# Reading the side chains of a minibinder against a YhcH/YjgK/YiaL family protein

The starting design is a 69-residue minibinder with three helices, and modelling cannot settle how it sits on its target, a YhcH/YjgK/YiaL family protein from Eubacteriales. All structures and binding effects here come from computation rather than experiment.

The target sequence: MFFTNIDLAQKYNYLNEKFLAAYEWLKNTDLKSLPAGRYEIIGSDVVANVHEYTTLKIEEKLFEAHDKFFDIQCLVEGVELFGICNRDGLKVNEARPENDIILYEKPEIYGHVILYPGDFIVVAPEDAHMPGCCLDAPAEAKKVVVKVRV

The starting binder: VNLAAMSREEQLRYLEELVRFIRSSGTISGEERALMLRHAKHARAAYEFGDEDRFYLILRVLNRRAARQ

Structure prediction before any mutation:
């Protein structure tokens, strides 16, 4: 699936050297056994963060976006509801530029996907996302978030 | 409480104050207490690994949950 605005269709190469390195690392690493932590794939340009976490109810979550990095989010264990929308026109809740994150208020209408183990999603700077949501009730999960420098 | 105005070290100390409240509160159910403590454990790990945005986001959730008590 490739879900974006047509004006962005040619903006990014999702098969460039940084993305290919990320995909190869995700495919060739035993992610279930890998400890939570930070792993450099290509210096600071491609970095995997392994998360062990408890999913949250949607009522407790906001949308987020990043200016300097793409996210590749790959679920390893559990199940996660992942909110998706374009960041354009969203109301800023809090900006934390030192951490490359902006939080947005939820729009009235937005889409979502469900991630199962092995599923992944790529979000560009233009994509606001609301990760880490539970389907029914909070549950333990594990995922890898690969940051790819724009 | 204004989390955004705190330093990283102040935020960690505040997390530990929240944990003390969560453990000792008589109004929090055993199930909710266990859930909040799991979140706090993950926040502490994120801090130690230098994942500052994840640490902050979890701390923000815990702070709101504690304020509802």
């Amino acid at each position: 699936m490739f879900f974006t605005n047509i004006d962005l269709a040619q903006k990014y190469n999702y098969l460039n050297e940084k993305f290919l390195a990320a995909y190869e690392w995700l495919k060739n690493t035993d992610l279930k056994s890998l400890p939570a932590g930070r792993y450099e794939i290509i210096g600071s340009d491609v970095v995997a963060n392994v998360h062990e976490y408890t999913t949250l109810k949607i009522e407790e979550k906001l949308f987020e976006a990043h200016d300097k990095f793409f996210d590749i989010q790959c679920l390893v264990e559990g199940v996660e509801l992942f909110g998706i929308c374009n960041r354009d026109g969203l109301k800023v809740n809090e900006a934390r530029p030192e951490n490359d994150i902006i939080l947005y208020e939820k729009p009235e209408i937005y889409g979502h996907v469900i991630l199962y183990p092995g599923d992944f999603i790529v979000v560009a700077p233009e994509d606001a996302h609301m990760p880490g949501c539970c389907l029914d009730a909070p549950a333990e999960a594990k995922k890898v978030v690969v940051k790819v420098r724009v | 409480v204004n989390l955004a105005a705190m330093s990283r070290e102040e935020q960690l100390r505040y997390l530990e104050e929240l944990v003390r409240f969560i453990r000792s509160s008589g109004t929090i159910s055993g199930e909710e207490r266990a859930l909040m403590l799991r979140h706090a454990k993950h926040a502490r790990a994120a801090y130690e690994f230098g994942d500052e945005d994840r640490f902050y986001l979890i701390l923000r959730v815990l702070n709101r949950r504690a304020a509802r008590q």

Each design makes substitutions in the baseline, the best binder so far, and is compared with it. Substitutions are always in the binder, and target residues are identified as such.

1. In which direction do Glu52His and Arg54Lys push predicted binding? Downward. Both lie in helix 3, where one removes a negative charge and the other exchanges positive side chains. Neither version docks convincingly, so contacts cannot explain the loss, and the starting design remains the baseline.

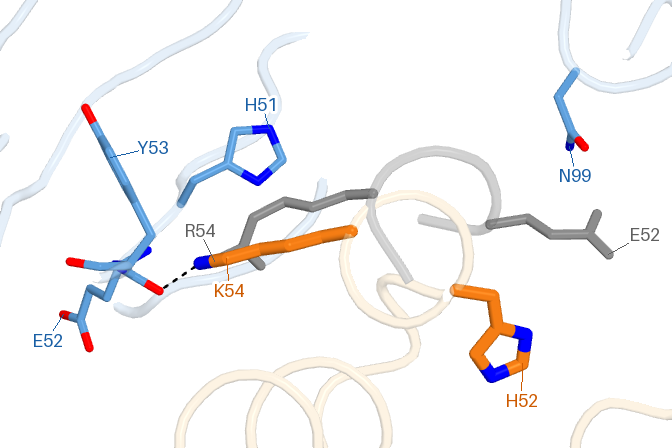
Arg54Lys and Glu52His with target His51, Glu52, Tyr53 and Asn99, showing old side chains in gray, new ones in orange and target residues in blue. The close-ups each come from a single predicted structure, whose polar contacts are dashed; the text follows the consensus of the predictions, so the two can differ.

2. Suppose we swap in His42Arg and Arg60His: would that be an upgrade? No, a predicted downgrade. Helices 2 and 3 trade a histidine and an arginine, preserving composition while moving a positive charge. The binder's placement stays uncertain, as does the cause.

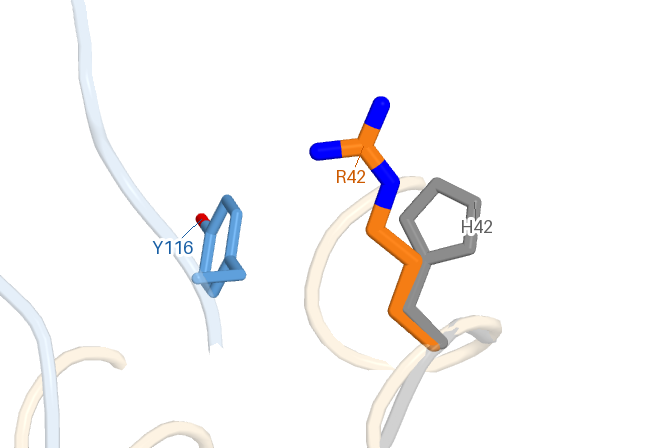
His42Arg with target Tyr116, the old binder laid onto the new pose.

3. Assume Arg38Val and Tyr56Phe are introduced: is binding predicted to drop? Yes, it is. Helix 2 loses a charge and helix 3 a hydroxyl, both potential sources of polar contacts. Without a dependable pose, neither change can be singled out.

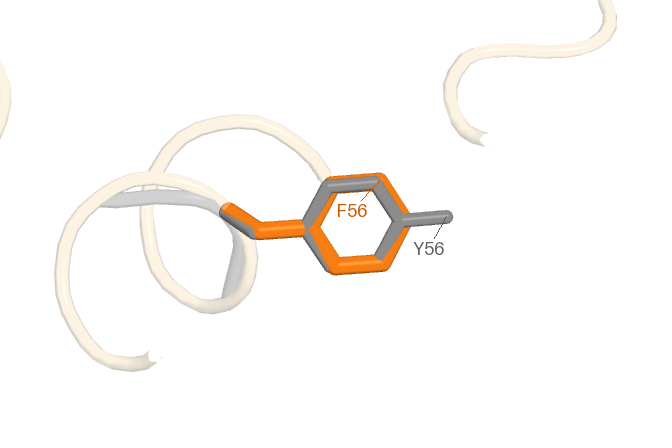
Tyr56Phe, with the old binder superimposed on the new pose.

4. Which way does Arg60Lys move predicted binding? Downward. This helix 3 substitution keeps the charge but replaces a broad guanidinium group with a compact amine. Arginine's reach or hydrogen bonding may matter here, though the docking is too uncertain to confirm that.

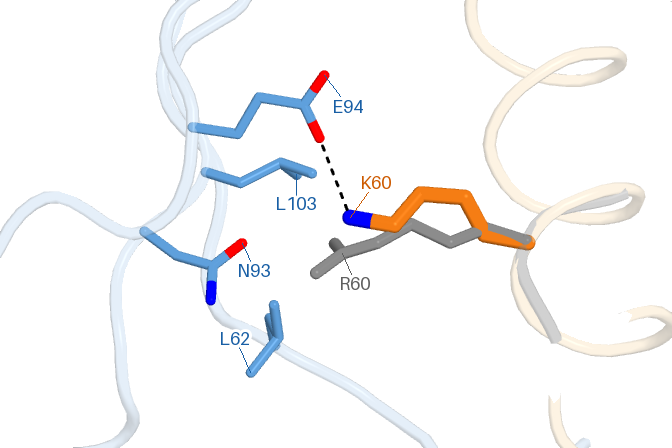
Arg60Lys with target Leu62, Asn93, Glu94 and Leu103.

5. Would swapping in His42Leu and Glu52Leu be an upgrade? No, it is computed to be a downgrade. Polar side chains on helices 2 and 3 become hydrophobic, but the binder still finds no definite seat, leaving no contacts to interpret.

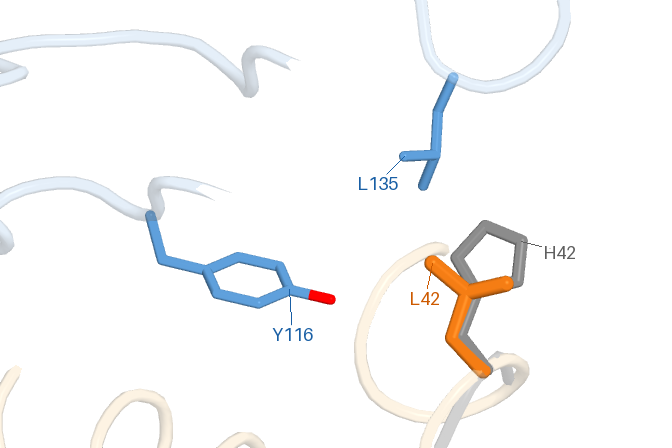
His42Leu with target Tyr116 and Leu135, the old binder overlaid on the new pose.

6. If Ala4Lys is introduced, is binding predicted to drop? Yes, it is expected to fall. A small residue in the N-terminal loop becomes long and positively charged. With the binding arrangement unresolved before and after, the reason is unclear.

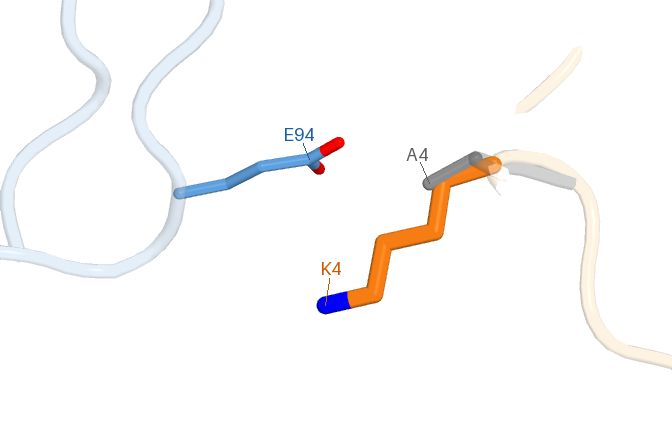
Ala4Lys with target Glu94.

7. In which direction do Leu35Lys and Arg38Asn push modelled binding? Downward. Helix 2 gives up a hydrophobic side chain, and its positive charge at 38 effectively moves back a turn. No reliable interface emerges to explain this, so the starting design stays.

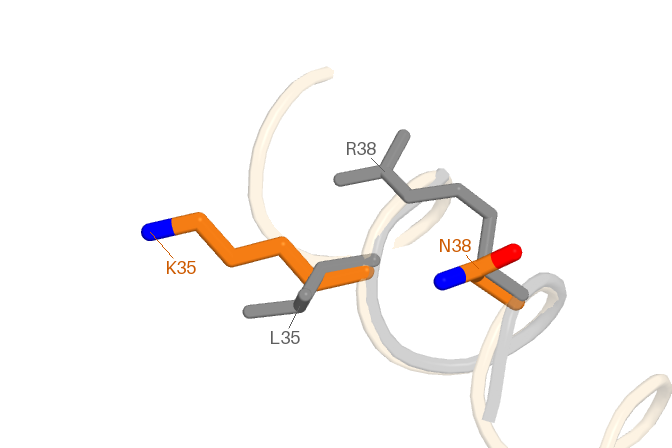
Arg38Asn and Leu35Lys, with the old binder laid onto the new pose.

8. Suppose we swap in His39Val and Arg54Gln: would that be an upgrade? Yes, a predicted upgrade. The binder now takes a defined position. On helix 3, Gln54 rests against target His51, while Val39 on helix 2 just grazes target Thr54 and Leu56. Shedding a bulky, charged arginine may let the helix settle against the target's strands, but either substitution could be responsible. Both enter the baseline.

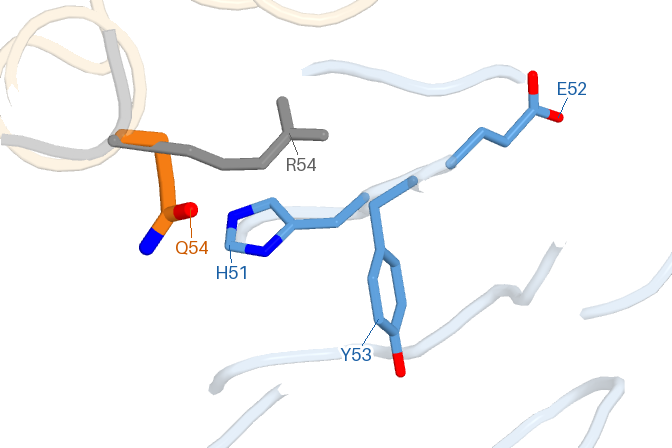
Arg54Gln with target His51, Glu52 and Tyr53.

9. Assume Arg38Tyr and Phe49Leu are introduced: is binding predicted to drop? Yes, sharply. On the baseline's helix 2, Arg38 forms a salt bridge with target Glu140, and Phe49 lies over target Ala36 and Gly37. Tyrosine cannot supply the charge, and leucine lacks the flat ring. Either loss could explain why this design no longer docks reliably.

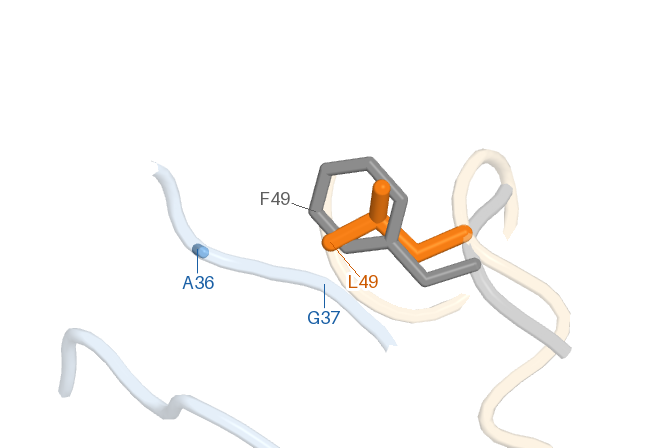
Phe49Leu with target Ala36 and Gly37.

10. Which way does Arg60Asp push predicted binding? Steeply downward. The binder's Arg60 hydrogen bonds to target Asn93, forms a salt bridge with target Glu94 and leans on target Leu103. With aspartate, the pose becomes uncertain. A short acid probably cannot reach these partners and would be repelled by the glutamate. Since lysine also fared worse earlier, the site seems to favor arginine's shape as well as its charge.

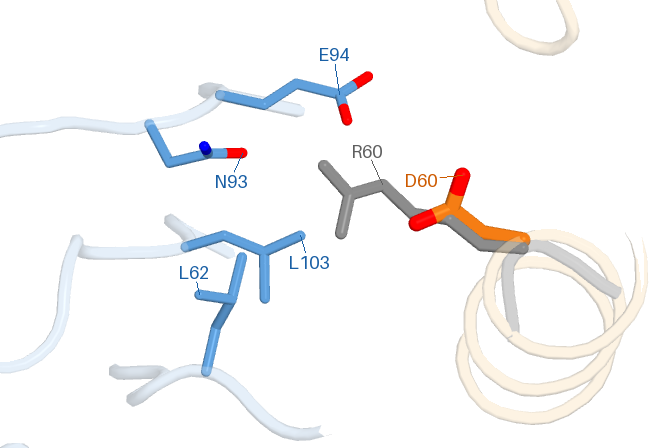
Arg60Asp with target Leu62, Asn93, Glu94 and Leu103.

11. Would swapping in Arg38Lys be an upgrade? Yes, a large predicted upgrade. Lysine keeps both the packing and the salt bridge with target Glu140, and the differences appear elsewhere on helix 2. The binder's Leu35 now meets target Thr54, and its Phe49 reaches target Arg38. Its His42 gains a hydrogen bond to target His51, giving up contacts with target Glu52 and Glu140. The slimmer side chain may let the whole helix seat better while retaining its charge partner. Lys38 joins the baseline.

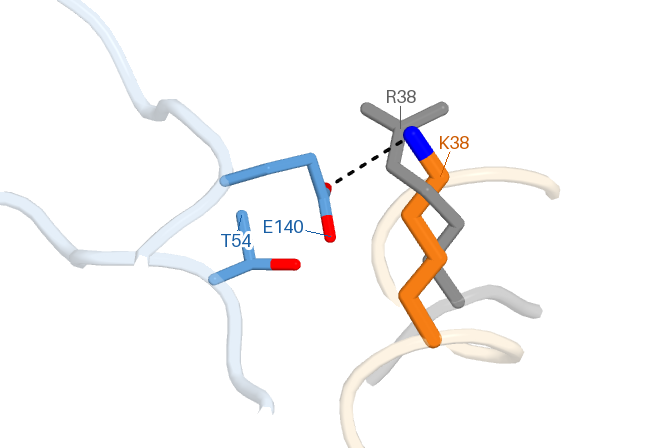
Arg38Lys with target Thr54 and Glu140.

12. If Ser24Thr is introduced, is binding predicted to drop? Yes, it is. Neither residue at this helix 1 position keeps in contact with the target, so the interface offers no explanation. Threonine branches close to the backbone and may fit this part of the helix less comfortably.

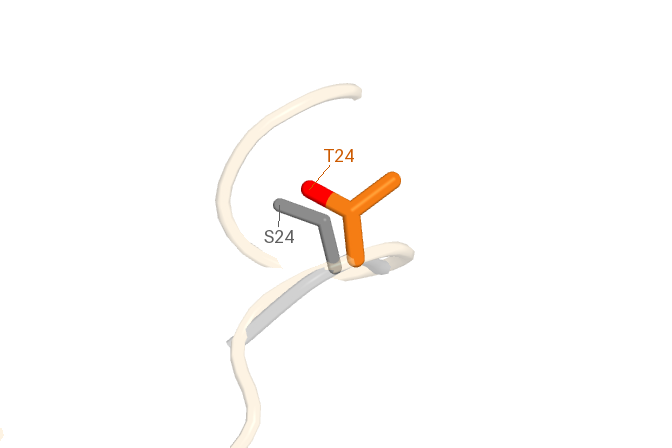
Ser24Thr in the binder.

13. In which direction does Glu32Lys push computed binding? Far downward. Neither side chain at this helix 2 position holds a target contact, yet the interface shifts. The binder's His42 loses its hydrogen bond to target His51, and its Phe49 parts from target Arg38 and Asn49, while its Arg65 gains packing against target Glu60. The charge reversal may disturb the seating of helix 2 indirectly.

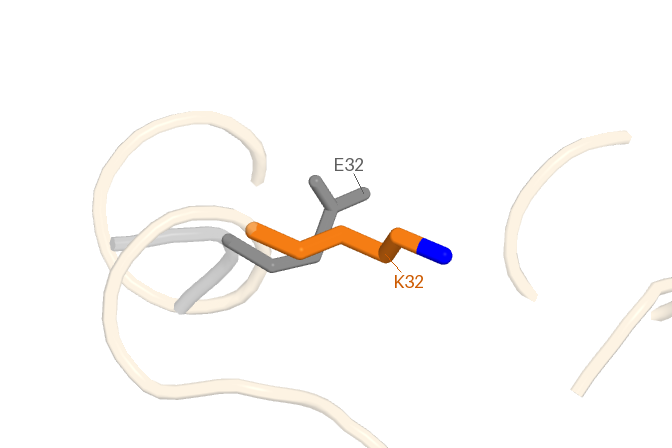
Glu32Lys in the binder.

14. Suppose we swap in Glu52Gln and Arg65Asp: would that be an upgrade? No, a severe predicted downgrade. On the baseline's helix 3, Glu52 only brushes target Asn99, whereas Arg65 makes a salt bridge with target Glu60. The new design has no settled pose. Facing that glutamate with another acid is a plausible cause, although the two substitutions are not tested separately.

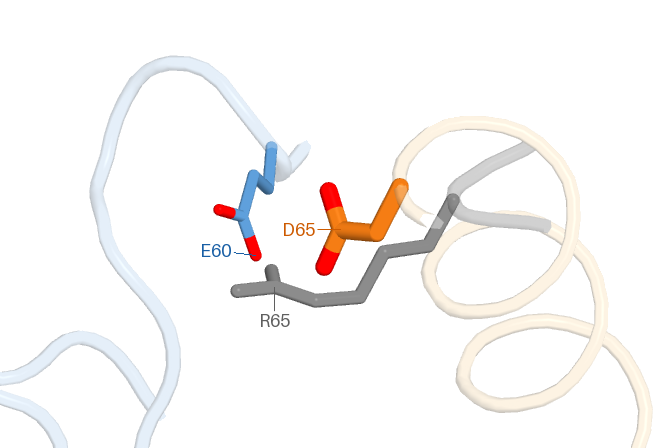
Arg65Asp with target Glu60.

15. Assume Gln11Leu and Gln54Glu are introduced: is binding predicted to drop? No, it is predicted to rise. Leu11 on helix 1 skims target Arg96, just as glutamine does. Glu54 stays against target His51 but sits near the similarly charged target Glu64, while the binder's Asp53 is no longer close to that acid. One unfavorable pairing seems to replace another, so the contacts do not clearly explain the gain. Both substitutions are carried forward.

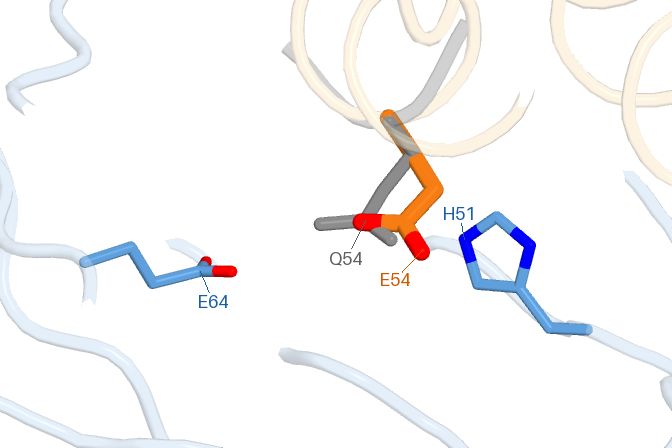
Gln54Glu with target His51 and Glu64.

16. Which way do His42Ser and Tyr56His move predicted binding? Strongly downward. In the baseline, His42 hydrogen bonds to target His51 and nestles against target Tyr53. The binder's Tyr56 hydrogen bonds to target Glu94 and lies along both that residue and target Arg96. The smaller replacements probably cannot reproduce this mix of bonding and packing, and the docking becomes unreliable. Which change costs more is unknown.

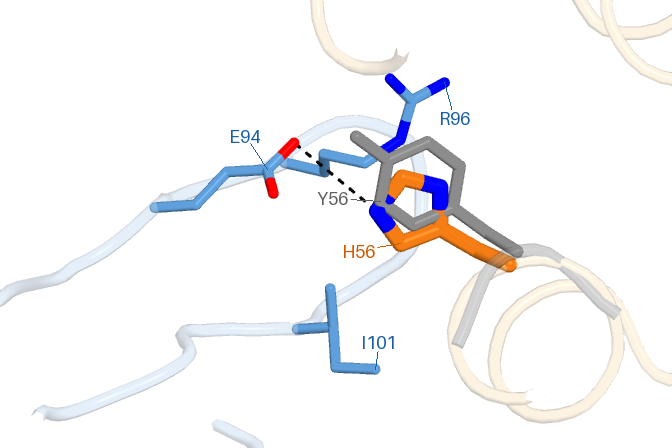
Tyr56His with target Glu94, Arg96 and Ile101.

17. Would swapping in Leu57Tyr be an upgrade? No, a modelled downgrade. Leu57 on helix 3 sits against the hydrophobic target residues Ile101 and Leu103. Tyrosine keeps those contacts, reaches target Lys61 and hydrogen bonds to the backbone of target Leu62. The binder's backbone also gains hydrogen bonds to target Arg96 and Asn99. These additions do not explain a loss; perhaps accommodating a larger, partly polar ring costs more than they return.

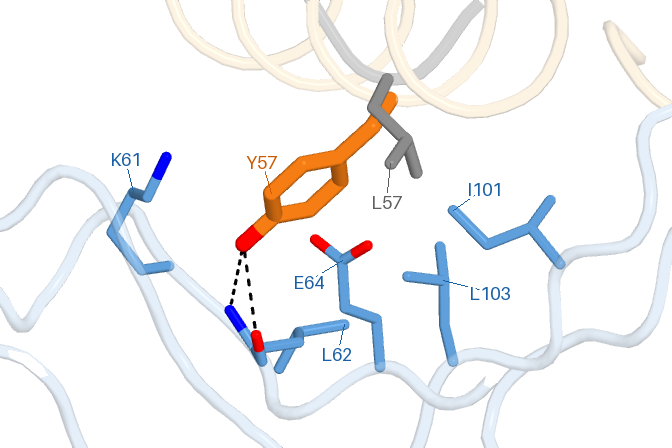
Leu57Tyr with target Lys61, Leu62, Glu64, Ile101 and Leu103.

18. If Arg65Met is introduced, is binding predicted to drop? No, it is expected to rise. Near the end of helix 3, a salt bridge with target Glu60 gives way to a glancing contact, and the binder's Asp53 loses its salt bridge with target Lys147. The contacts alone do not account for the gain. Salt bridges can contribute little when water competes for the charges, and methionine suits a helix. Met65 enters the baseline.

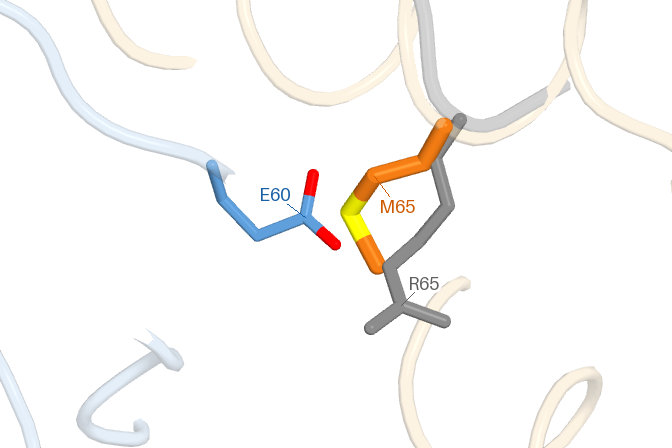
Arg65Met with target Glu60.

19. In which direction do Ala4Pro and Phe49Met push predicted binding? Nowhere much; it stays about level. Pro4 preserves the loop's backbone hydrogen bond to target Arg96. Met49 still covers target Ala36, Gly37 and His51, but lacks phenylalanine's contacts with target Arg38 and Asn49. Both may be tolerated, or their effects may cancel. Neither is carried forward.

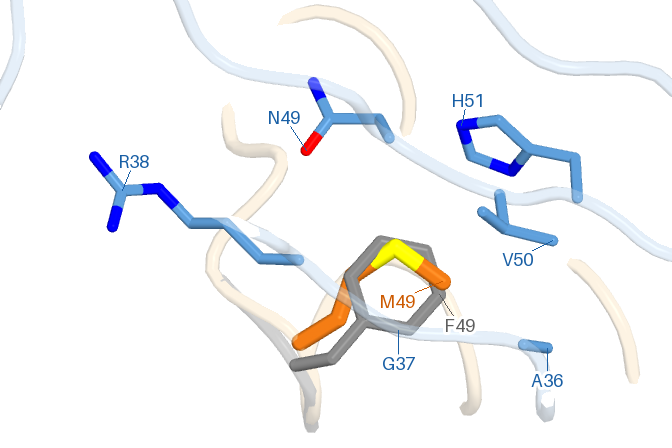
Phe49Met with target Ala36, Gly37, Arg38, Asn49, Val50 and His51.

The best binder overall is design 18, which differs from the start by Gln11Leu, Arg38Lys, His39Val, Arg54Glu and Arg65Met. It is predicted to bind far better than the starting design, with a confidently modelled interface.

Its sequence: VNLAAMSREELLRYLEELVRFIRSSGTISGEERALMLKVAKHARAAYEFGDEDEFYLILRVLNRMAARQ

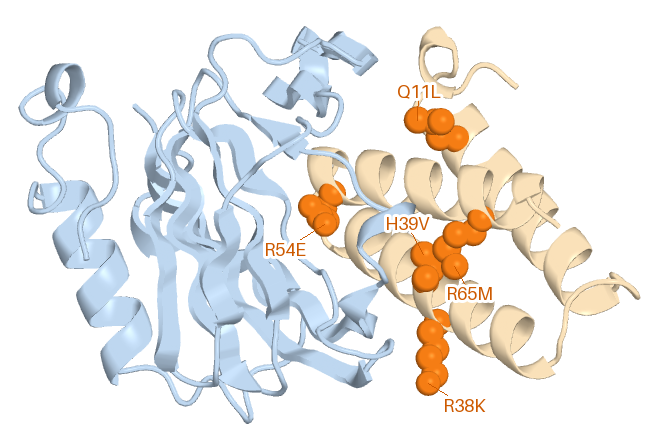
The whole final complex, with the target in pale blue, the binder in pale orange and side chains that differ from the start as orange spheres.

So what does this target want from a binder? The predictions favor an interface carried by helices 2 and 3, lying across the target's strands and nearby loops. The clearest preferences are lysine at binder position 38, opposite target Glu140, and arginine at 60, opposite target Asn93 and Glu94. Both sites suit a positive charge, but each prefers a different side chain to deliver it.

On helix 2, the favored model places hydrophobic Leu35 and Val39 against target Leu56, and a hydrogen-bonding His42 beside target His51 and Tyr53. A large hydrophobic residue at 49, phenylalanine or possibly methionine, covers target Ala36 and Gly37. The binder's loop residue Asp51 then hydrogen bonds to target Asn49 and His51. On helix 3, the predictions favor glutamate or glutamine at 54 against target His51, tyrosine at 56 beside target Glu94, and leucine at 57 on target Ile101 and Leu103. Target Glu60 pairs with the binder's Arg68, which may be why neutral methionine serves at 65. Apart from 57 and 65, these choices rest on modelled contacts or paired substitutions, so they are less certain.

The predictions argue against an acid at binder position 60 and probably at 65, against tyrosine at 57, and against shrinking 42 and 56 together. They also favor keeping Glu32 over lysine and Ser24 over threonine, even though neither position holds a contact with the target.